A nanobody against a cyanobacterial DUF4253 protein

The target was a DUF4253 domain-containing protein from Cyanophyceae, or possibly one domain of it: MTPLRNSAILKASSGSSPNRDRPMPTAHTPAKFAPLYEQQTEAPNFDLETDDIVAKLQAWDEQYGVEIQDVENDALTVMFQTLPEELESLAADIYEFCPDVIDQHFGCFDSIVEDLAPADMSPELAELIAGVDFTNEEFGMTLLIKSLQINKGVGLWWD

The starting nanobody was: EVQLVESGGGLVQAGDSLRLSCTASGRTSIIFLMAWFRQAPGKEREFVSVIRRRGHFTDYADSVRGRFSISADSAKNTVYLQMNSLKPEDTAVYYCAVAAYFNYLSNNYERTIDHWGQGTQVTVSS

The predicted pose of the binder on its target:
């Protein structure tokens, strides 16, 4: 199954479905972000409603070109069509928007390196961590930047 | 280090249901994905299903989509595979697998796997 094609695919009859919890998307919301309203993607513990998440994605779409996939009520994957020359600003923006990308993931990778012999690492993990200095306090940000370079995308979630 | 223990395999008839469990122990804080793979006799191991420990991301192989359901109990470090409407072609050794790194761009989940369980046999008779 292909995760995404042209993001024009919308949930059936979004304007006709009962929506007891949230407003329908406005007429000027791009169709590619309609899945966020269908799934009611939000992060209440981070003060992010669906509209806040859509607004962020619209801003990234204007700057980089964005496609989304794997949309759930508390998660999505974002794919960037282009990346900026200097990734540090985008990575910092991602971290501010979705802290757990580092706090509960890339920032925990020093424990992974401590636990796994190199021969036991998956090929993708080995590629990601190659050359990374885990004594540097910013290793989690370094890993996020490397992942962006390798994948041109990022998985986002709010717990 | 992480240790994985599968259970729940067995012999059932076509159309039956079965629920597999996989419990992780050890340094489970590094586990980001938990997955099921299977290997039928004489065939290569194939992806079945995956769940991310954080958020609600799940994915399934096309051959099982709509019949199998993956879920997790984070308090018990356990992932489940509910297998409904079983067919003889589902006969395989089912392996639990885990990964520390989530690859957002690939359907090749096997390339991300860091640890494998010992497997549990599922046999579906006609």
């Amino acid at each position: 199954m292909t995760p995404l094609r042209n993001s024009a695919i919308l949930k059936a009859s979004s304007g006709s479905s009962p929506n007891r919890d949230r407003p329908m998307p406005t007429a000027h919301t791009p169709a590619k972000f309609a899945p966020l309203y269908e799934q009611q993607t939000e992060a209440p513990n981070f003060d992010l409603e669906t509209d806040d998440i859509v607004a962020k994605l619209q801003a990234w779409d204007e700057q980089y070109g964005v496609e989304i996939q794997d949309v759930e009520n508390d998660a999505l994957t974002v794919m960037f069509q282009t990346l900026p020359e200097e990734l540090e600003s985008l990575a910092a923006d991602i971290y501010e928007f979705c802290p757990d990308v580092i706090d509960q993931h890339f920032g925990c990778f020093d424990s992974i390196v401590e636990d796994l012999a190199p021969a036991d690492m998956s090929p993708e993990l080995a590629e990601l961590i190659a050359g990374v200095d885990f004594t540097n306090e910013e290793f989690g940000m370094t890993l996020l930047i490397k992942s962006l370079q390798i994948n041109k995308g990022v998985g986002l979630w709010w717990d | 280090e992480v240790q994985l223990v599968e259970s729940g395999g067995g012999l059932v008839q076509a159309g039956d249901s079965l629920r597999l469990s996989c419990t992780a122990s050890g340094r489970t804080s590094i586990i980001f994905l938990m997955a099921w793979f299977r290997q039928a006799p004489g065939k290569e191991r194939e992806f079945v299903s995956v769940i991310r420990r954080r958020g609600h991301f799940t994915d399934y192989a096309d051959s099982v989509r709509g019949r199998f359901s993956i879920s997790a109990d984070s308090a018990k470090n356990t992932v489940y595979l509910q297998m409904n409407s079983l067919k003889p072609e589902d006969t395989a050794v089912y392996y639990c697998a885990v990964a520390a790194y989530f690859n957002y761009l690939s359907n090749n989940y096997e390339r991300t796997i860091d640890h494998w369980g010992q497997g549990t046999q599922v046999t579906v008779s006609s």

All structures and effects on binding described here came from computation, not from experiment. Residues are numbered sequentially along each chain, without an antibody numbering scheme.

The site combined a helical region of the target with neighbouring strands. From the nanobody's CDR3, Y101 lay among target F106, F109, L125 and L128, N103 and R111 met target E124, and Y104 and L105 reached the strands. CDR1 rested against target H105, S111, I112, D115 and W157, while CDR2 extended toward target D70, D74 and Q104. Each variant was made from, and compared with, the best design so far, called the reference.

The first variant carried F102→L, at a CDR3 residue that only grazed target H105. Predicted binding was essentially unchanged, and the starting design remained the reference. The leucine found no lasting contact, suggesting that the ring had contributed little.

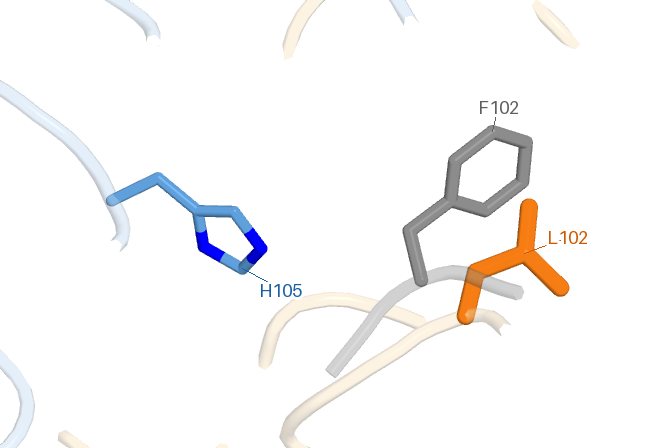
F102→L near target H105, with the old side chain in gray, the new one in orange and the target residue in blue. Dashes in these pictures mark polar contacts in a single prediction; a bond that most other predictions lack is treated as absent in the text.

In CDR1, I30→L replaced a side chain that lay against target S111 and I112. Predicted affinity stayed about level, and isoleucine was retained. Leucine covered the same residues, and the loss of a hydrogen bond from nanobody R54 to target Q104 had no evident cost.

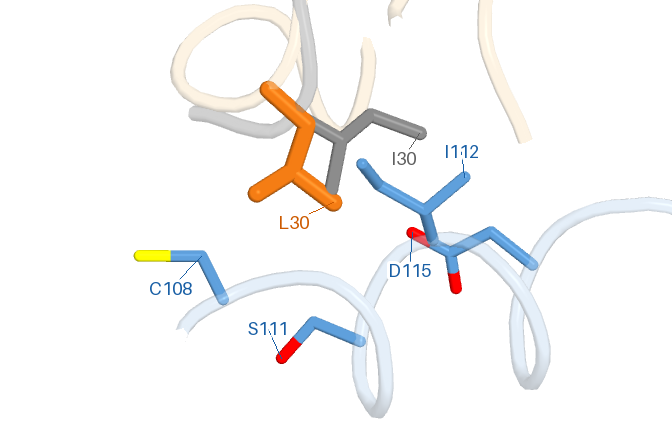
I30→L with target C108, S111, I112 and D115.

R111→M removed a CDR3 arginine that leaned on target E124 and formed a salt bridge with it. By the model, the variant was about as likely to bind as the reference, which stood. Methionine touched target P123 instead, and nanobody Y104 gained a hydrogen bond to the backbone of target G155. Either the salt bridge was worth little or these contacts made up for it.

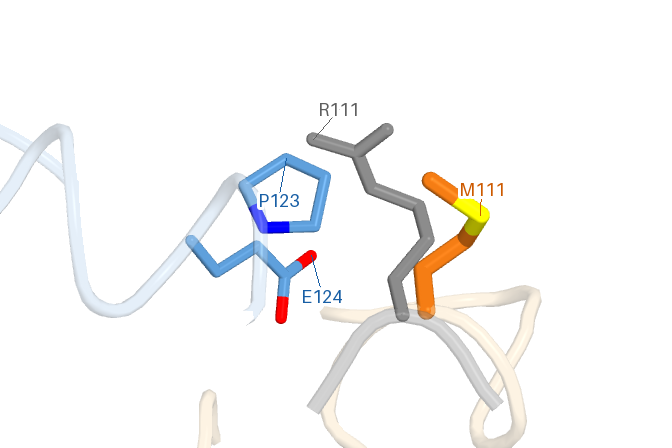
R111→M beside target P123 and E124.

I30→S put a small polar residue where isoleucine had met target S111 and I112. There was no clear predicted gain or loss, so the reference was kept. Serine touched only I112, which implied that hydrophobic bulk mattered little here.

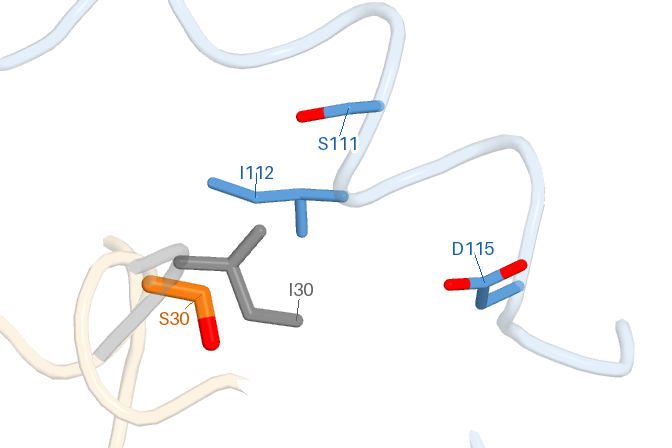
I30→S with target S111, I112 and D115.

Y101→K exchanged the CDR3 tyrosine that nestled among target F106, F109, E124, L125 and L128 and hydrogen-bonded to S147 and N151. Predicted binding was far weaker, and the substitution was rejected. The variant could not be placed reliably on the target. A flexible, charged lysine was probably a poor match for a largely hydrophobic pocket that had accommodated both a ring and its hydroxyl.

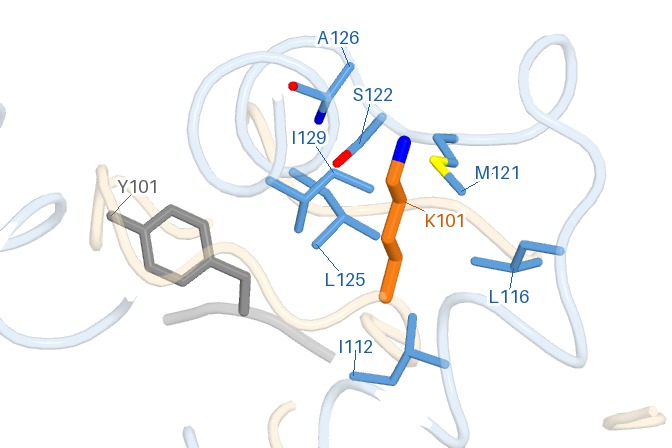
Y101→K laid onto the reference pose, with target I112, L116, M121, S122, L125, A126 and I129.

F102→Y added a hydroxyl to the ring that brushed target H105. Predicted affinity hardly moved, and phenylalanine stayed. The nanobody shifted, leaving the tyrosine in faint contact with target T2 and N151. Nanobody Y104 gained hydrogen bonds to target N151 and G155 while CDR2 lost contacts with target Q104 and D74, perhaps an even trade.

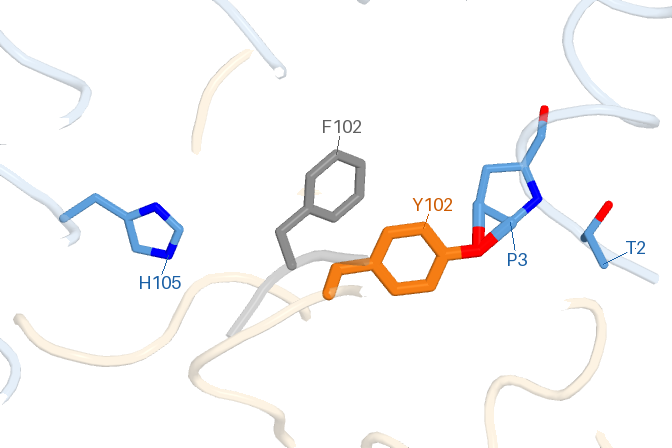
F102→Y near target T2, P3 and H105.

Y104→F took the hydroxyl from a CDR3 ring lying across target T77, G153, V154 and G155. Predicted binding was much the same, and the variant was not adopted. Phenylalanine occupied nearly the same patch, adding target M79 and N151 and leaving G155. The ring seemed to matter more than the hydroxyl, as might be expected where glycines leave a strand surface flat and open.

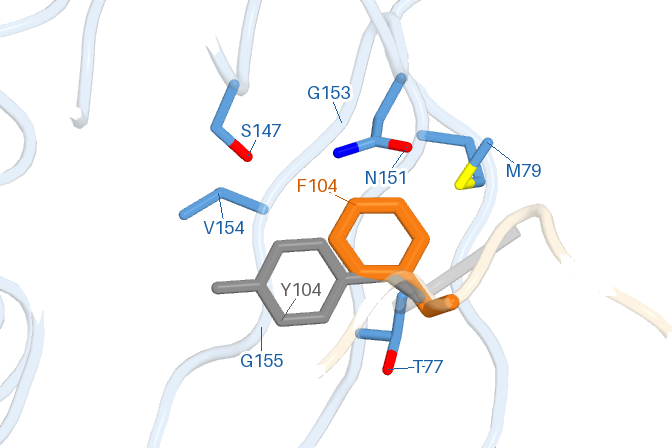
Y104→F with target T77, M79, N151 and G153 to G155.

N103→D introduced a negative charge at a CDR3 residue that touched and hydrogen-bonded to target E124. The result was a predicted loss, and asparagine was kept. No dependable pose emerged. Aspartate lacks the amide's hydrogen-bond donor and would probably have been repelled by the glutamate.

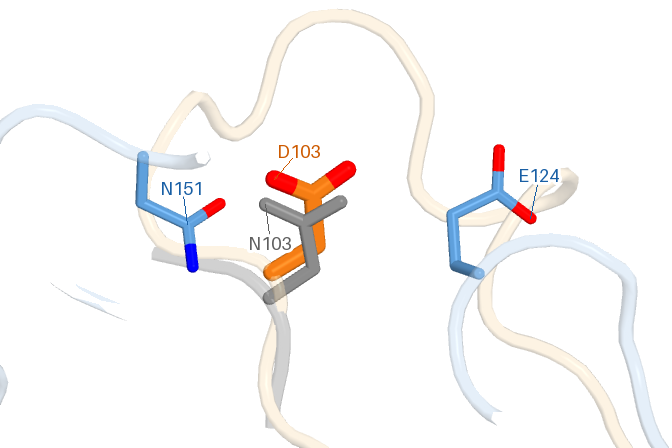
N103→D beside target E124 and N151.

L105→A shortened a CDR3 side chain that rested on target M79 and N151. Predicted binding was stronger, and this variant became the reference. Alanine still touched N151 but no longer reached M79. The contacts did not explain the gain, although leucine may have been an awkward fit.

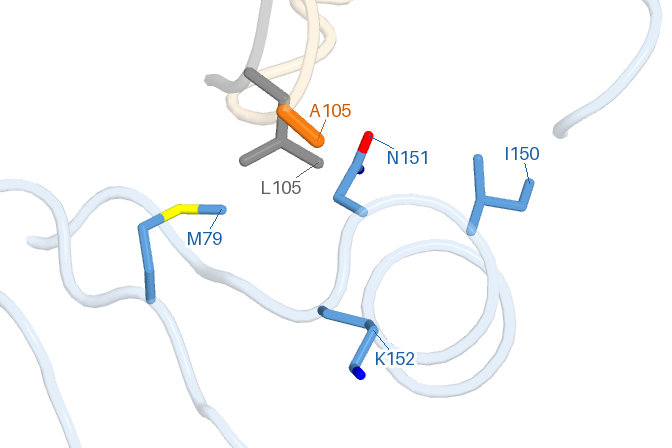
L105→A with target M79, I150, N151 and K152.

On that background, N103→F replaced the amide bonded to target E124 with an aromatic ring. Predicted affinity was lower, and the substitution was dropped. Phenylalanine lay against target E124 and N151 without the hydrogen bond, and a bond from the backbone of nanobody A100 to target H105 also disappeared. Together with the aspartate result, this pointed to a need for a donor facing E124.

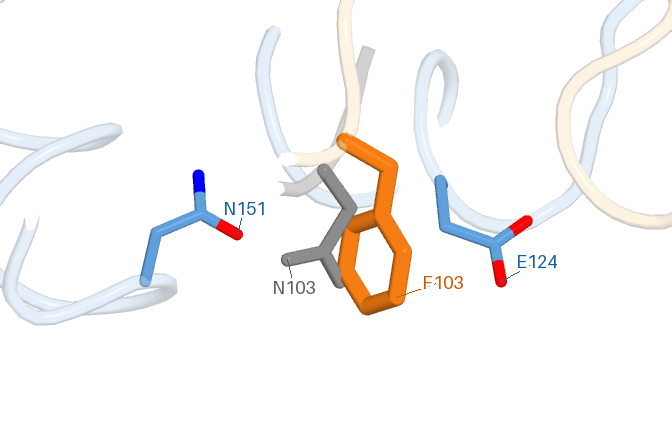
N103→F beside target E124 and N151.

T112→R altered a CDR3 threonine that touched target E124 and hydrogen-bonded through its backbone to target S122. The substitution was predicted to diminish binding greatly and was discarded. No trustworthy pose was available to show why. Despite the nearby negative charge, a long arginine may not have fitted where the loop ran so close to the target.

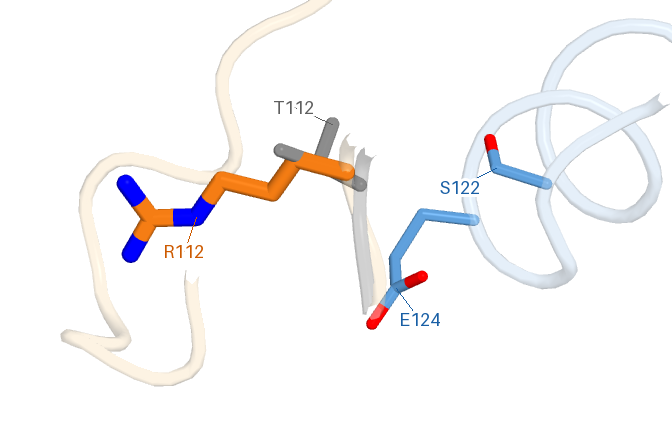
T112→R with target S122 and E124.

In CDR2, F57→A removed a ring that sat against target D70. By the model, this variant was more likely to bind, and it became the reference, carrying L105→A/F57→A. The nanobody settled into a shifted pose, in which A57 still touched D70 and its backbone hydrogen-bonded to target E72. Nanobody R52 gained a salt bridge with target D70 and a hydrogen bond to target T77, and nanobody Y104 reached target M79, while H56 in CDR2 lost its bond to target D74. Removing the ring plausibly let polar partners approach this acidic edge.

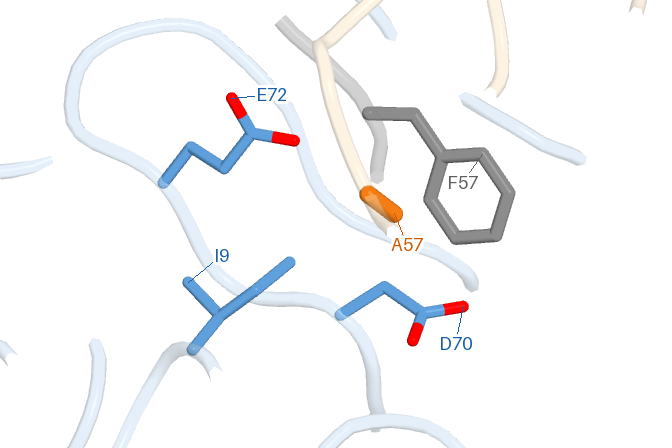
F57→A with target I9, D70 and E72.

Y109→W enlarged a CDR3 residue that had no persistent contact with the target in the reference. Predicted binding weakened, so tyrosine stayed. Tryptophan found no steady partner either, and nanobody A57 lost its contact with target D70. The cause was unclear and may have been indirect.

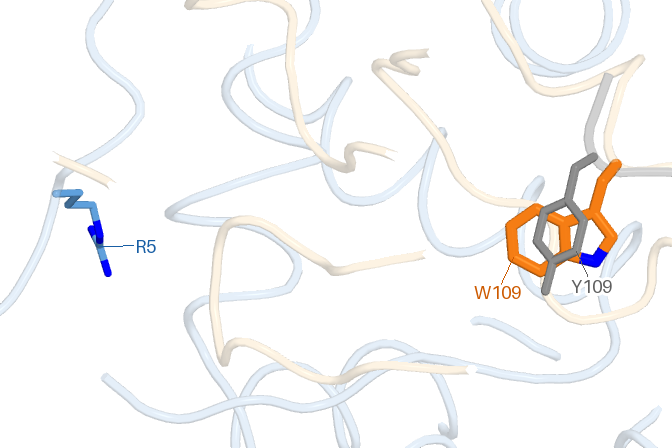
Y109→W near target R5.

S106→T added a methyl group to a CDR3 serine that only skimmed target T2 and E124. Predicted affinity was similar, and the reference held. Threonine hydrogen-bonded to E124, and nanobody Y104 came against target N151 and bonded to it through its own backbone. These added contacts apparently brought no net benefit.

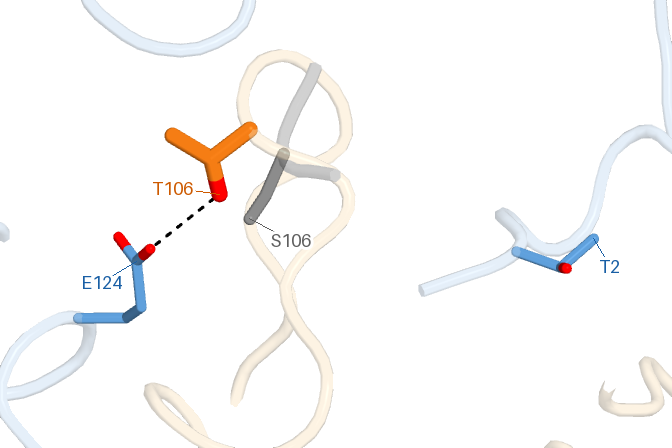
S106→T with target T2 and E124.

I113→S replaced a hydrophobic CDR3 residue in marginal contact with target S122. The model made this variant less likely to bind, and it was set aside. Serine touched S122 just as lightly, but the pose shifted, bringing nanobody Y104 to target N151 and nanobody R111 to target P123. Those contacts did not account for the loss; isoleucine may have supported the shape of the loop.

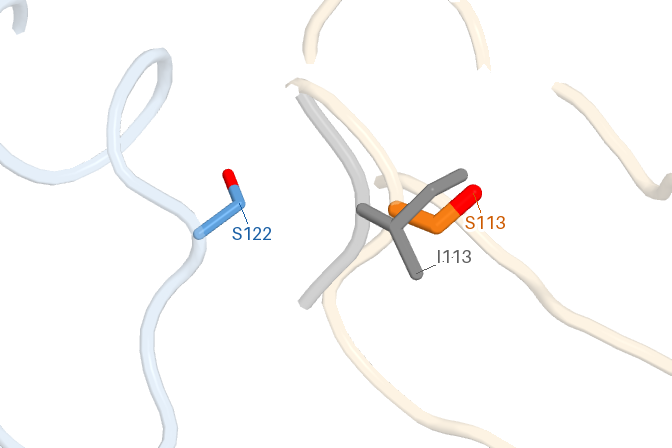
I113→S near target S122.

T112→L put a larger, nonpolar side chain in place of the threonine that met target S122 and E124. Predicted affinity fell, and threonine was again retained. Leucine preserved the local contacts, and nanobody R111 reached target P123, but R111 lost its main-chain hydrogen bond with target E124. Nanobody A100 also lost its bond to target H105, and nanobody A105 left target N151. As with arginine, extra bulk probably disturbed the seating of CDR3.

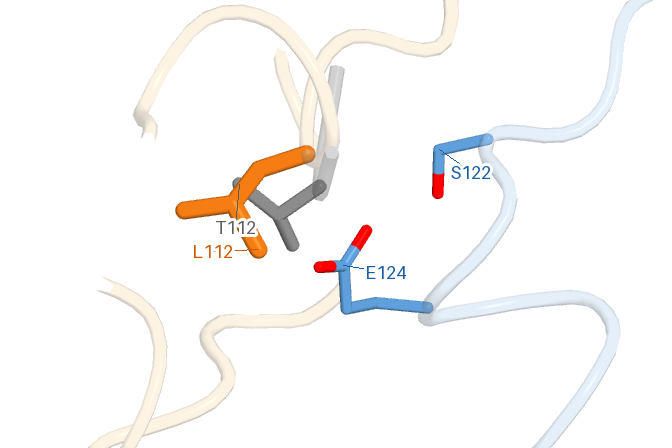
T112→L with target S122 and E124.

A100→E placed a carboxylate at a CDR3 alanine that touched target I112 and bonded through its backbone to target H105. A large predicted loss followed, and the variant was rejected. Its binding pose could not be established. The likely difficulty was the cost of holding a charge against a hydrophobic surface.

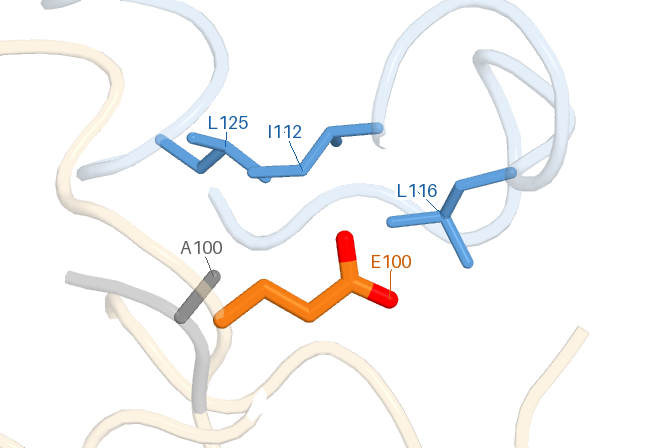
A100→E laid onto the reference pose, with target I112, L116 and L125.

A100→Y placed an aromatic ring at the same alanine, next to target I112 and H105. This was predicted to boost binding greatly, and the variant became the reference. Tyrosine spanned target I112 and L116, although the backbone bond to H105 was no longer seen, and nanobody Y104 gained contact with target N151 and G153. The ring probably covered hydrophobic surface that alanine was too short to reach and glutamate too polar to suit.

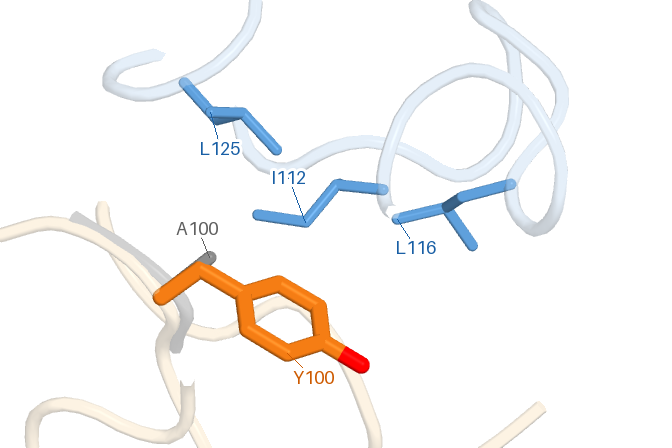
A100→Y with target I112, L116 and L125.

The best design overall carried F57→A/A100→Y/L105→A, with a confidently modelled interface and far stronger predicted binding than the starting nanobody. Its sequence was: EVQLVESGGGLVQAGDSLRLSCTASGRTSIIFLMAWFRQAPGKEREFVSVIRRRGHATDYADSVRGRFSISADSAKNTVYLQMNSLKPEDTAVYYCAVAYYFNYASNNYERTIDHWGQGTQVTVSS

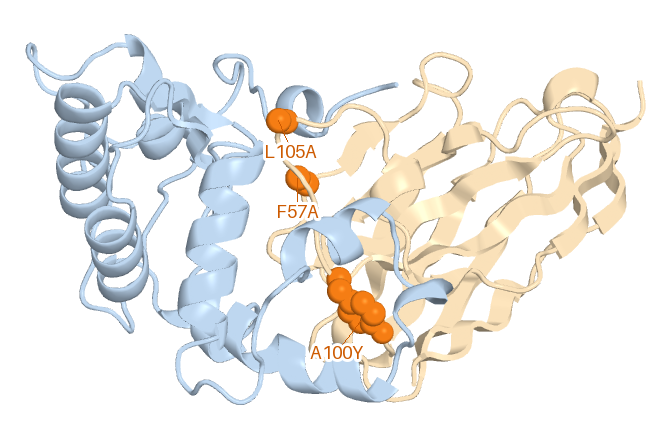
The final complex, with the target in pale blue, the nanobody in pale orange and the side chains changed by F57→A/A100→Y/L105→A as orange spheres.

Against this target, the predictions favored a binder anchored by aromatic CDR3 residues. Nanobody Y100 covered target I112 and L116, and Y101 filled the hydrophobic pocket while hydrogen-bonding to target S147 and N151. At binder position 104, either tyrosine or phenylalanine served on the strands. Around target S122 and E124, the preference was for a hydrogen-bond donor at 103 and a compact threonine at 112. Alanine did better than the original larger residues at 57 and 105, with nanobody R52 pairing with target D70.

Binder positions 30, 102, 106 and 111 tolerated the substitutions tried. The predictions disfavored charge at the hydrophobic anchors 100 and 101, loss of the amide at 103, and bulk at 112. They also favored keeping I113 and Y109, however peripheral these had looked; in the final complex, Y109 lay against target T2 and L4 and hydrogen-bonded to their backbone.